Reading an acyl carrier protein surface through a two-helix minibinder

Target, an acyl carrier protein from Pseudomonas (possibly one domain of it): MNLAPNFPEDLAMQQLLQLLHEEIGLPEHKTLRLETAINLDLDCDGAEANQLMEALEQGFAVDLNDYDAYRYFQPPVFDVFLKNRAKGRGDKLPLTIGMLYLAIKAQRWDTQTLENL

Starting binder, a 73-residue minibinder: MSELSESEKQELKRALIQQARAEYRAISKELDAEVEKIREEGEDDAEEIAREIAEYGLKLFIAYQAAKEAIRQ

Co-folded model of the target and the binder:
Amino acid sequence: MNLAPNFPEDLAMQQLLQLLHEEIGLPEHKTLRLETAINLDLDCDGAEANQLMEALEQGFAVDLNDYDAYRYFQPPVFDVFLKNRAKGRGDKLPLTIGMLYLAIKAQRWDTQTLENL
Amino acid sequence: MSELSESEKQELKRALIQQARAEYRAISKELDAEVEKIREEGEDDAEEIAREIAEYGLKLFIAYQAAKEAIRQ
């Protein structure tokens, strides 16, 4: 796993990278950057994304009250509510490794702050 | 009786997990597209068919997670 030079070297980043590896796998032959979008560049979506964000909340004690999954992901294929799936269609905003790290450091997700990095 | 080194075993495990994930992602994308098509077509039984596809999608996700766990053992 190759990391760009500007990655933080603290425990929080190490634990975040471990979580990403366990949940979605990290590519061996691709350099990861803070700007790498887990949804757009690493093909994280649906059920995997839901599980990843739950693990983030539980494992790092991040307050996800402001988090809106539909901005970044489609719902799991097994979501039977048509209105949820309609919300999941459309262009998706990038959810980057840098955003996840900053949410961990802040102990909360703040959509406006994270999307304007 | 294994002829692979520990390093070679770990590389094989990573490759197998990557392959399983690629297959899961491809099928999941096909299921999402099929659900959308069925609902756009508006057949009388569209909701029942979509529910059956959703049930298959759940079983697929569970099997994918179980496969990752088994490979890591």

Acyl carrier proteins ferry growing acyl chains between enzymes. The structures and outcomes here all come from computer models, not experiments, so whether any of these designs really binds is unknown.

The site on the target mixes three kinds of surface. Acidic residues (Glu22, Glu23, Glu28, Asp43, Asp45, Glu48) line one part, Phe78 and Leu82 offer greasy surface, and Arg85 and Arg89 add positive charge. In the starting model, binder helix 1 sets Arg14, Arg21, Arg25 and Lys29 against the acids, Asp32 and Glu36 against the arginines, and Arg39 against Leu82. Helix 2 brings Ala54, Leu58 and Phe61 to Phe78, with Tyr64, Lys68 and Arg72 further along.

Each round makes two edits to the reference, the best design so far. A pair is carried forward only if the new design is predicted to beat that reference.

1. What happens when helix 1 takes Arg21 to Lys and helix 2 takes Phe61 to His? The pair is predicted to bind far worse, so the reference stands. Arg21 had a salt bridge with the target's Glu48 and hydrogen bonds to the backbone of Ile24, Leu42 and Asp43, while Phe61 packed on Ala47, Glu48 and Phe78. The model places neither replacement with confidence. Lysine keeps the charge, but probably cannot match arginine's several hydrogen bonds.

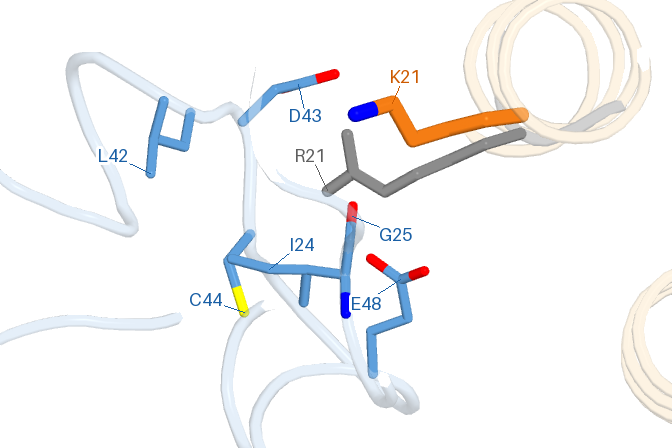
Binder Arg21 to Lys, laid onto the earlier pose, with the old side chain in gray, the new one in orange and target residues including Ile24, Asp43 and Glu48 in blue. Here and below, any dashes link polar atoms that lie close in one sampled model; the text follows the consensus of the predictions, so the two can differ.

2. How does helix 1 respond to Lys29 to Glu and Glu36 to Ala? The predicted effect is strongly negative, and neither edit is kept. Lys29 had paired with the target's Asp43, and Glu36 with its Arg89. No reliable position emerges for either new residue. A likely contributor is charge: Glu29 would put a negative group where a positive one faced an aspartate.

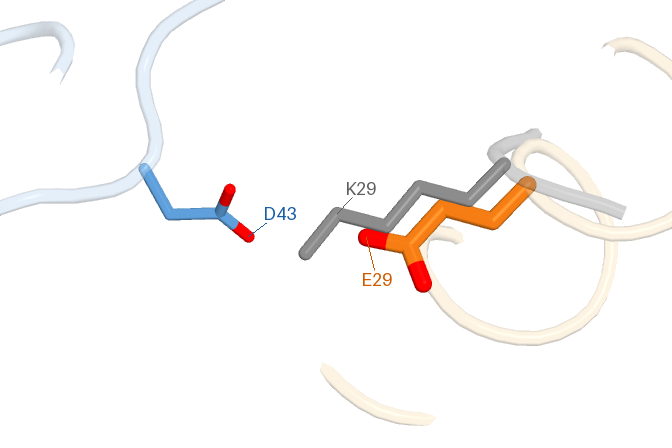
Binder Lys29 to Glu, laid onto the earlier pose beside the target's Asp43.

3. What if Arg21 to Asn, on helix 1, is joined by Glu47 to Phe, on helix 2? Predicted affinity decreases sharply, and the reference is unchanged. Glu47 had no steady contact with the target, whereas Arg21 held the Glu48 salt bridge and the backbone hydrogen bonds. Neither new side chain is modelled with confidence. Asparagine is shorter and uncharged, so it probably cannot replace arginine beside Glu48, though the phenylalanine may also matter.

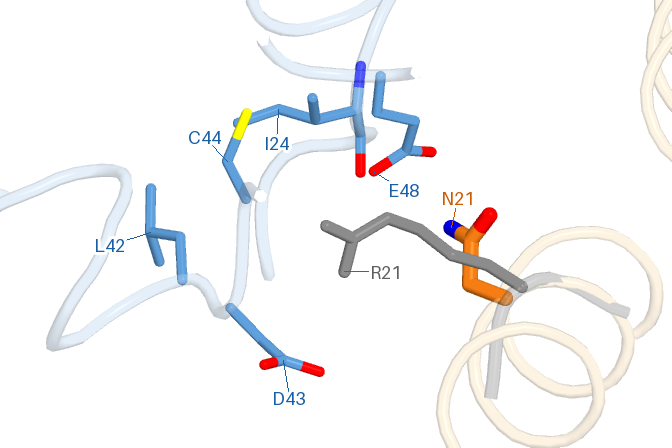
Binder Arg21 to Asn, laid onto the earlier pose, near the target's Ile24, Leu42, Asp43 and Glu48.

4. Can the design take Leu31 to Thr on helix 1 and Glu47 to Asp on helix 2? In silico, it underperforms the reference by a wide margin, and both edits are dropped. Leu31 had only grazed the target's Val77, and Thr31 loses even that. Residue 47 has no steady contact before or after. These contacts are too slight to explain so large a drop, and the cause stays open.

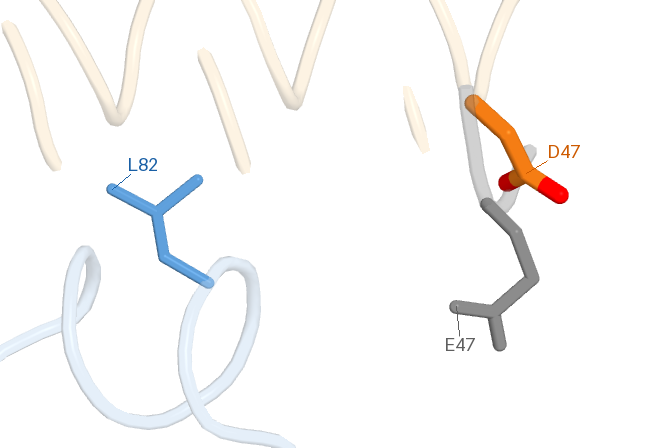
Binder Glu47 to Asp, shown with the target's Leu82.

5. What do two greasy replacements on helix 1, Arg14 to Leu and Lys29 to Phe, do? They are predicted to make binding far worse, and the reference carries on as before. Arg14 had packed on the target's Glu28 and formed a salt bridge with it; Lys29 had paired with Asp43. Neither replacement settles into a trustworthy position. Phenylalanine has no charge to offer Asp43, which may be part of the problem.

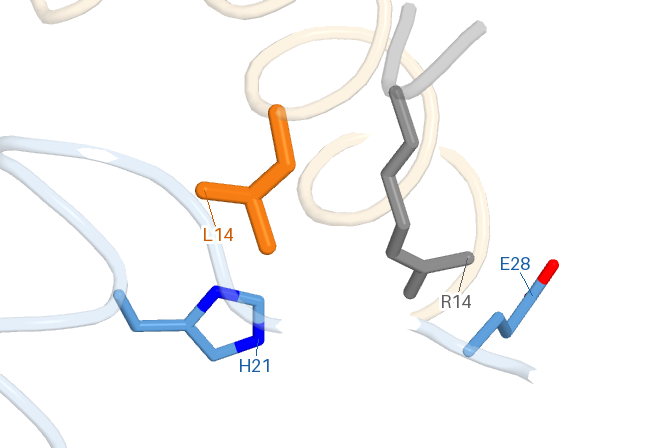
Binder Arg14 to Leu, near the target's His21 and Glu28.

6. What follows from Asp32 to Gly on helix 1 and Arg72 to Gln near the end of helix 2? Predicted affinity falls a long way, so neither change is retained. Asp32 had made a salt bridge with the target's Arg85, and Arg72 a hydrogen bond to the backbone of Glu22. The model is unsure where both new residues sit. Glycine has no side chain with which to answer Arg85, a plausible reason for some of the loss.

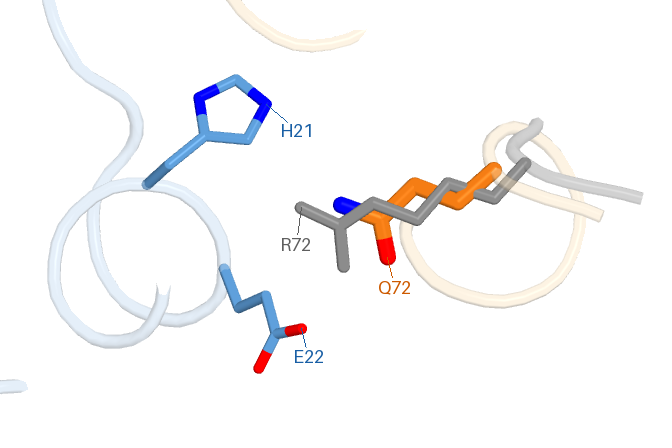
Binder Arg72 to Gln, laid onto the earlier pose, near the target's His21 and Glu22.

7. How does the surface around the target's Phe78 receive two larger side chains on helix 2, Ala54 to Val and Leu58 to Trp? The predicted effect is heavily negative, leaving the reference as it was. Both original residues packed on Phe78, and neither replacement gets a confident placement there. Crowding is a reasonable inference, since both edits add bulk to the same patch, but the pair cannot show which one matters more.

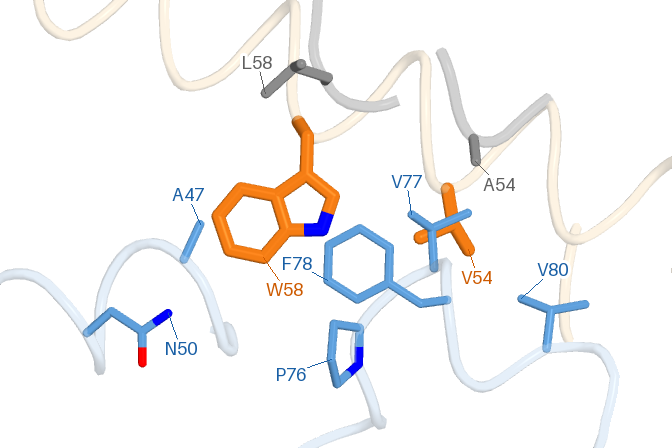
Binder Ala54 to Val and Leu58 to Trp, near the target's Ala47, Val77, Phe78 and Val80.

8. What if two helix 1 arginines become polar and uncharged, Arg14 to Ser and Arg21 to Gln? This version is predicted to bind far worse, and the reference keeps both arginines. They had formed salt bridges with the target's Glu28 and Glu48 respectively, and Arg21 also reached backbone at Ile24, Leu42 and Asp43. Confidence is lost at both positions. Glutamine can still hydrogen-bond but lacks the charge that suits Glu48, which probably counts against it.

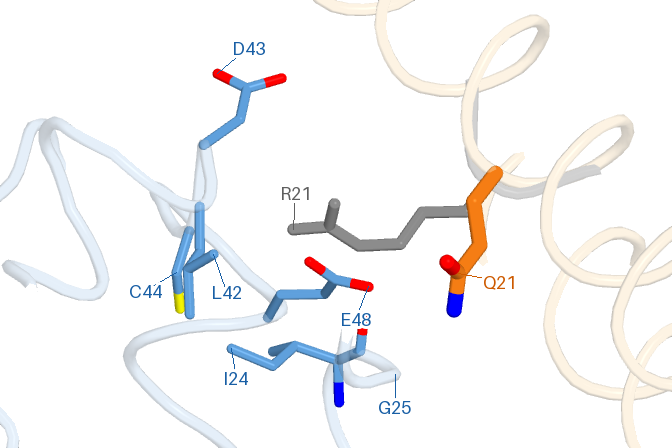
Binder Arg21 to Gln, laid onto the earlier pose, near the target's Ile24, Leu42, Asp43 and Glu48.

9. Do Val35 to Asp on helix 1 and Gln65 to Ser on helix 2 change much? Yes: the design underperforms badly in silico, and the edits go no further. Val35 had only brushed the target's Arg85, and Gln65 its Gln51. The new residues have no dependable modelled positions. Such light contacts do not account for a fall of this size.

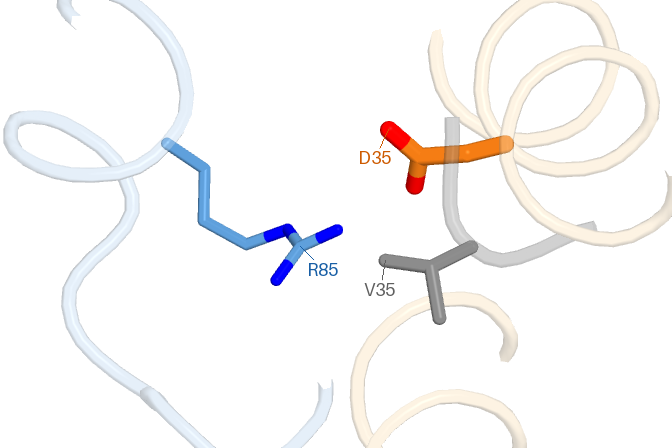
Binder Val35 to Asp, laid onto the earlier pose beside the target's Arg85.

10. What is the effect of Gln18 to Arg on helix 1 with Leu58 to Asn on helix 2? Predicted affinity decreases greatly, and the reference remains in place. Gln18 had made slight contact with the target's Leu26, while Leu58 packed on Phe78. Neither substitute is placed with confidence. Asparagine is polar and so a poor match for a greasy phenylalanine, which may explain part of the loss.

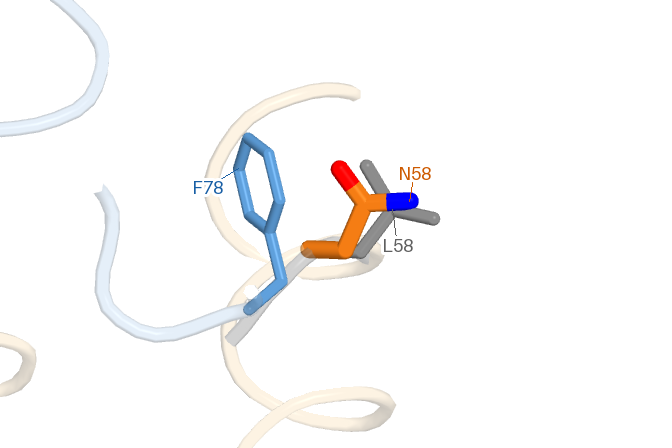
Binder Leu58 to Asn, laid onto the earlier pose beside the target's Phe78.

11. How do Arg14 to Thr and Arg39 to Trp, both on helix 1, fare? The pair outperforms the reference in silico, and both edits are carried forward. Thr14 gives up the salt bridge with the target's Glu28 and lightly touches His21 and Glu28. Trp39 still packs on Leu82, as Arg39 did. Elsewhere, Arg25 gains a salt bridge with Asp45, and Lys68 a hydrogen bond to the backbone of Glu22. A large aromatic side chain suits greasy Leu82, but the gain cannot be assigned to either edit alone.

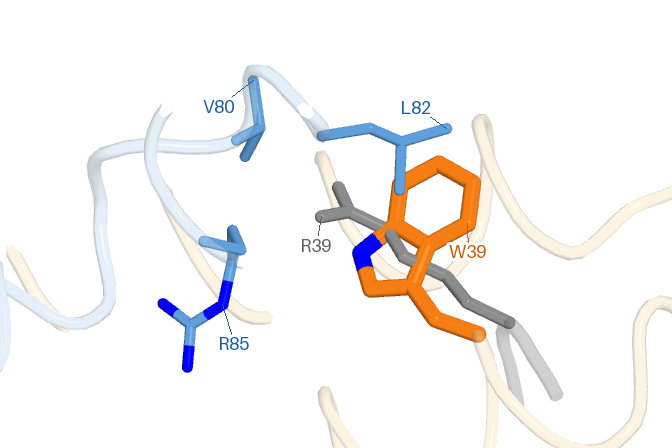
Binder Arg39 to Trp, near the target's Val80, Leu82 and Arg85.

12. With Thr14 and Trp39 now in the reference, what do Lys29 to Leu on helix 1 and Ala50 to Gln on helix 2 do? They are predicted to bind worse, a plain rather than drastic loss, and are not kept. Lys29 had its salt bridge with the target's Asp43; Leu29 has no steady contact. Gln50 adds only a light touch on Asp79 and Val80, where Ala50 had nothing steady. Leucine cannot pair with an aspartate's charge, a likely factor here.

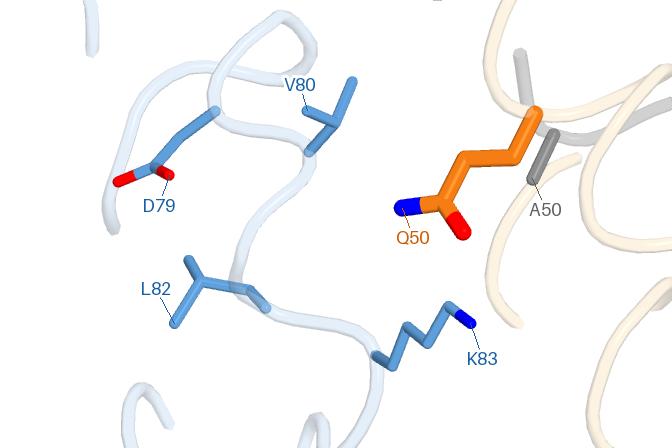
Binder Ala50 to Gln, near the target's Asp79, Val80, Leu82 and Lys83.

13. What about an aromatic at one position and a smaller side chain at another: Lys29 to Tyr on helix 1, Phe61 to Val on helix 2? The predicted effect is negative and large, so the reference holds. Lys29 had paired with the target's Asp43, while Phe61 now packed on Ala47, Glu48 and Gln51. The model commits to neither new side chain's position. Valine offers less surface than phenylalanine, and losing Lys29's charge may hurt too.

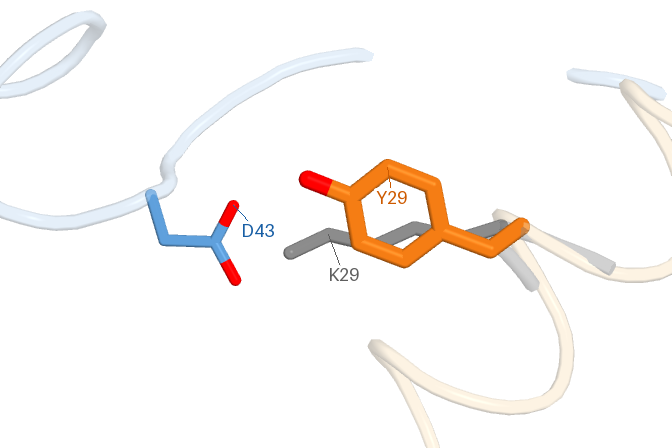
Binder Lys29 to Tyr, laid onto the earlier pose beside the target's Asp43.

14. Can Arg25 to Gln on helix 1 and Tyr64 to Phe on helix 2 stand in for the originals? They come out about level with the reference in predicted affinity, and without a gain they are not adopted. Arg25 had salt bridges with the target's Asp43 and Asp45; Gln25 keeps the hydrogen bond to Asp43's backbone and gains one to Glu48. Phe64 loses Tyr64's hydrogen bond to Glu48, and Lys29's salt bridge with Asp43 disappears as well. The new hydrogen bond may offset some of these losses.

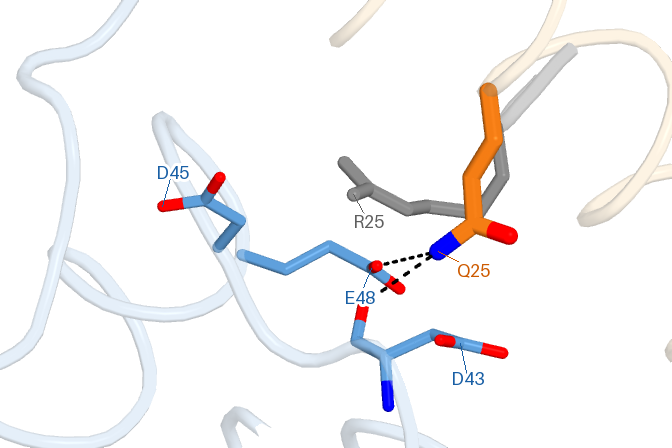
Binder Arg25 to Gln, near the target's Asp43, Asp45 and Glu48.

15. What happens with Asp32 to Ile on helix 1 and, once more, Phe61 to Val on helix 2? This combination is predicted to bind far worse, and the reference does not move. Asp32 had a salt bridge with the target's Arg85 and a hydrogen bond to Gln74; Phe61 packed on Ala47, Glu48 and Gln51. Neither replacement is confidently positioned. Isoleucine's side chain can supply neither charge nor hydrogen bonds, a probable handicap beside Arg85.

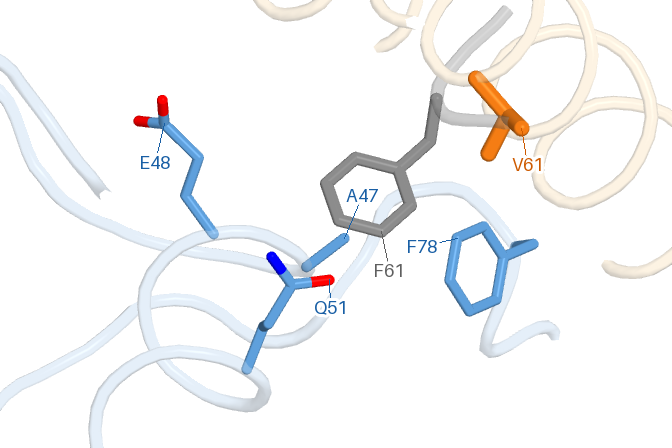
Binder Phe61 to Val, laid onto the earlier pose, near the target's Ala47, Glu48, Gln51 and Phe78.

16. How does the design respond to Glu36 to Gln on helix 1 and Ala54 to Gly on helix 2? Its predicted affinity increases, and both edits join the reference. Gln36 swaps the salt bridge with the target's Arg89 for packing against the same residue. Gly54 makes only light contact with Val77 and Phe78, where Ala54 had packed on Phe78. Glutamine's uncharged side chain still appears compatible with Arg89, but the two edits' contributions cannot be separated.

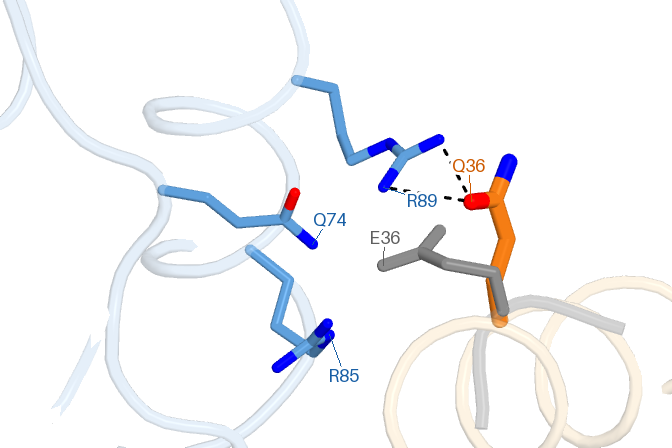
Binder Glu36 to Gln, near the target's Gln74, Arg85 and Arg89.

17. What do two added arginines do, Ile17 to Arg on helix 1 and Gln65 to Arg on helix 2? In silico the design falls far behind the reference, which stays unchanged. Ile17 had no steady contact with the target, and Gln65 had a hydrogen bond to Gln51. Neither arginine is placed reliably. Losing one hydrogen bond seems too little to explain the result, so the reason remains unclear.

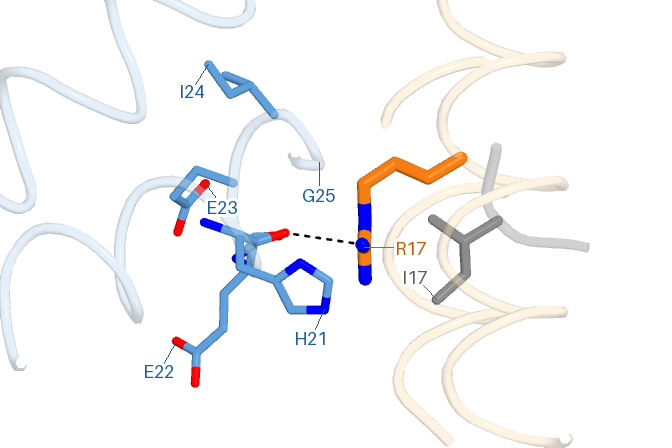
Binder Ile17 to Arg, near the target's His21, Glu22, Glu23 and Ile24.

18. Finally, can greasy contact replace charge with Asp32 to Phe on helix 1 and Glu47 to Leu on helix 2? The design is predicted to bind much worse, and neither edit is accepted. Phe32 packs on the target's Gln74, Pro75 and Val77, and Leu47 on Phe81. In exchange, Asp32's salt bridge with Arg85 and hydrogen bond to Gln74 vanish, as does Trp39's packing on Leu82. The new greasy contacts probably do not repay those losses.

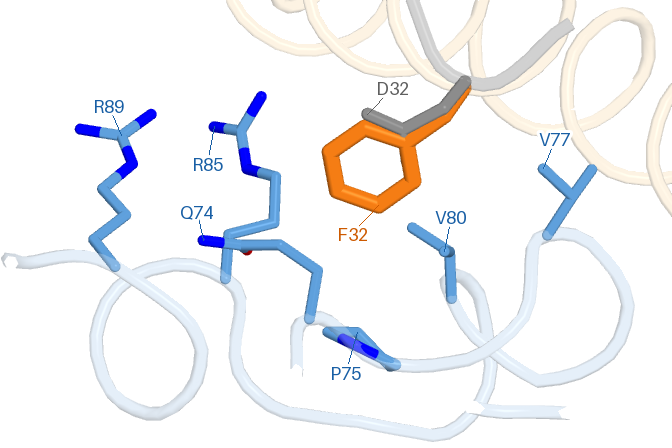
Binder Asp32 to Phe, near the target's Gln74, Pro75, Val77 and Arg85.

The best design overall is therefore the reference from round 16. It differs from the start by Arg14 to Thr, Glu36 to Gln, Arg39 to Trp and Ala54 to Gly, and is predicted to bind far better than the starting design.

Final binder: MSELSESEKQELKTALIQQARAEYRAISKELDAEVQKIWEEGEDDAEEIAREIGEYGLKLFIAYQAAKEAIRQ

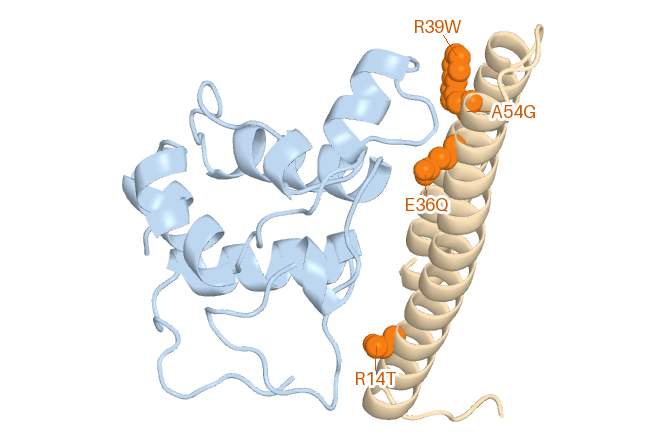
The whole final complex, with the target in pale blue, the binder in pale orange and the side chains that differ from the start as orange spheres.

What does this target want from a binder? The predictions favor a positively charged side chain facing its acidic patch, above all arginine at binder position 21. Lysine, asparagine and glutamine there all came with large losses, though always beside a second edit. Lysine at 29 also looks worth keeping, since every replacement accompanied a loss, yet its salt bridge vanished in round 14 at little predicted cost. Position 25 seems more forgiving: glutamine there, paired with phenylalanine at 64, came out about level.

Opposite the target's Arg85, the predictions favor aspartate at 32; glycine, isoleucine and phenylalanine all appeared in much weaker designs. Near Arg89, glutamine at 36 is accepted. Against the greasy surface, they favor tryptophan at 39, leucine at 58 and phenylalanine at 61, with a small residue at 54. Threonine at 14 is compatible with improvement, so a salt bridge to Glu28 does not look essential.

What to avoid, as far as paired edits can tell, is reversing or removing charge at 21, 29 or 32, putting a polar residue at 58, shrinking 61, or adding bulk at 54 and 58 together. Care is also due at 47 and 65, where every edit tried came with a large predicted loss that the contacts do not fully explain.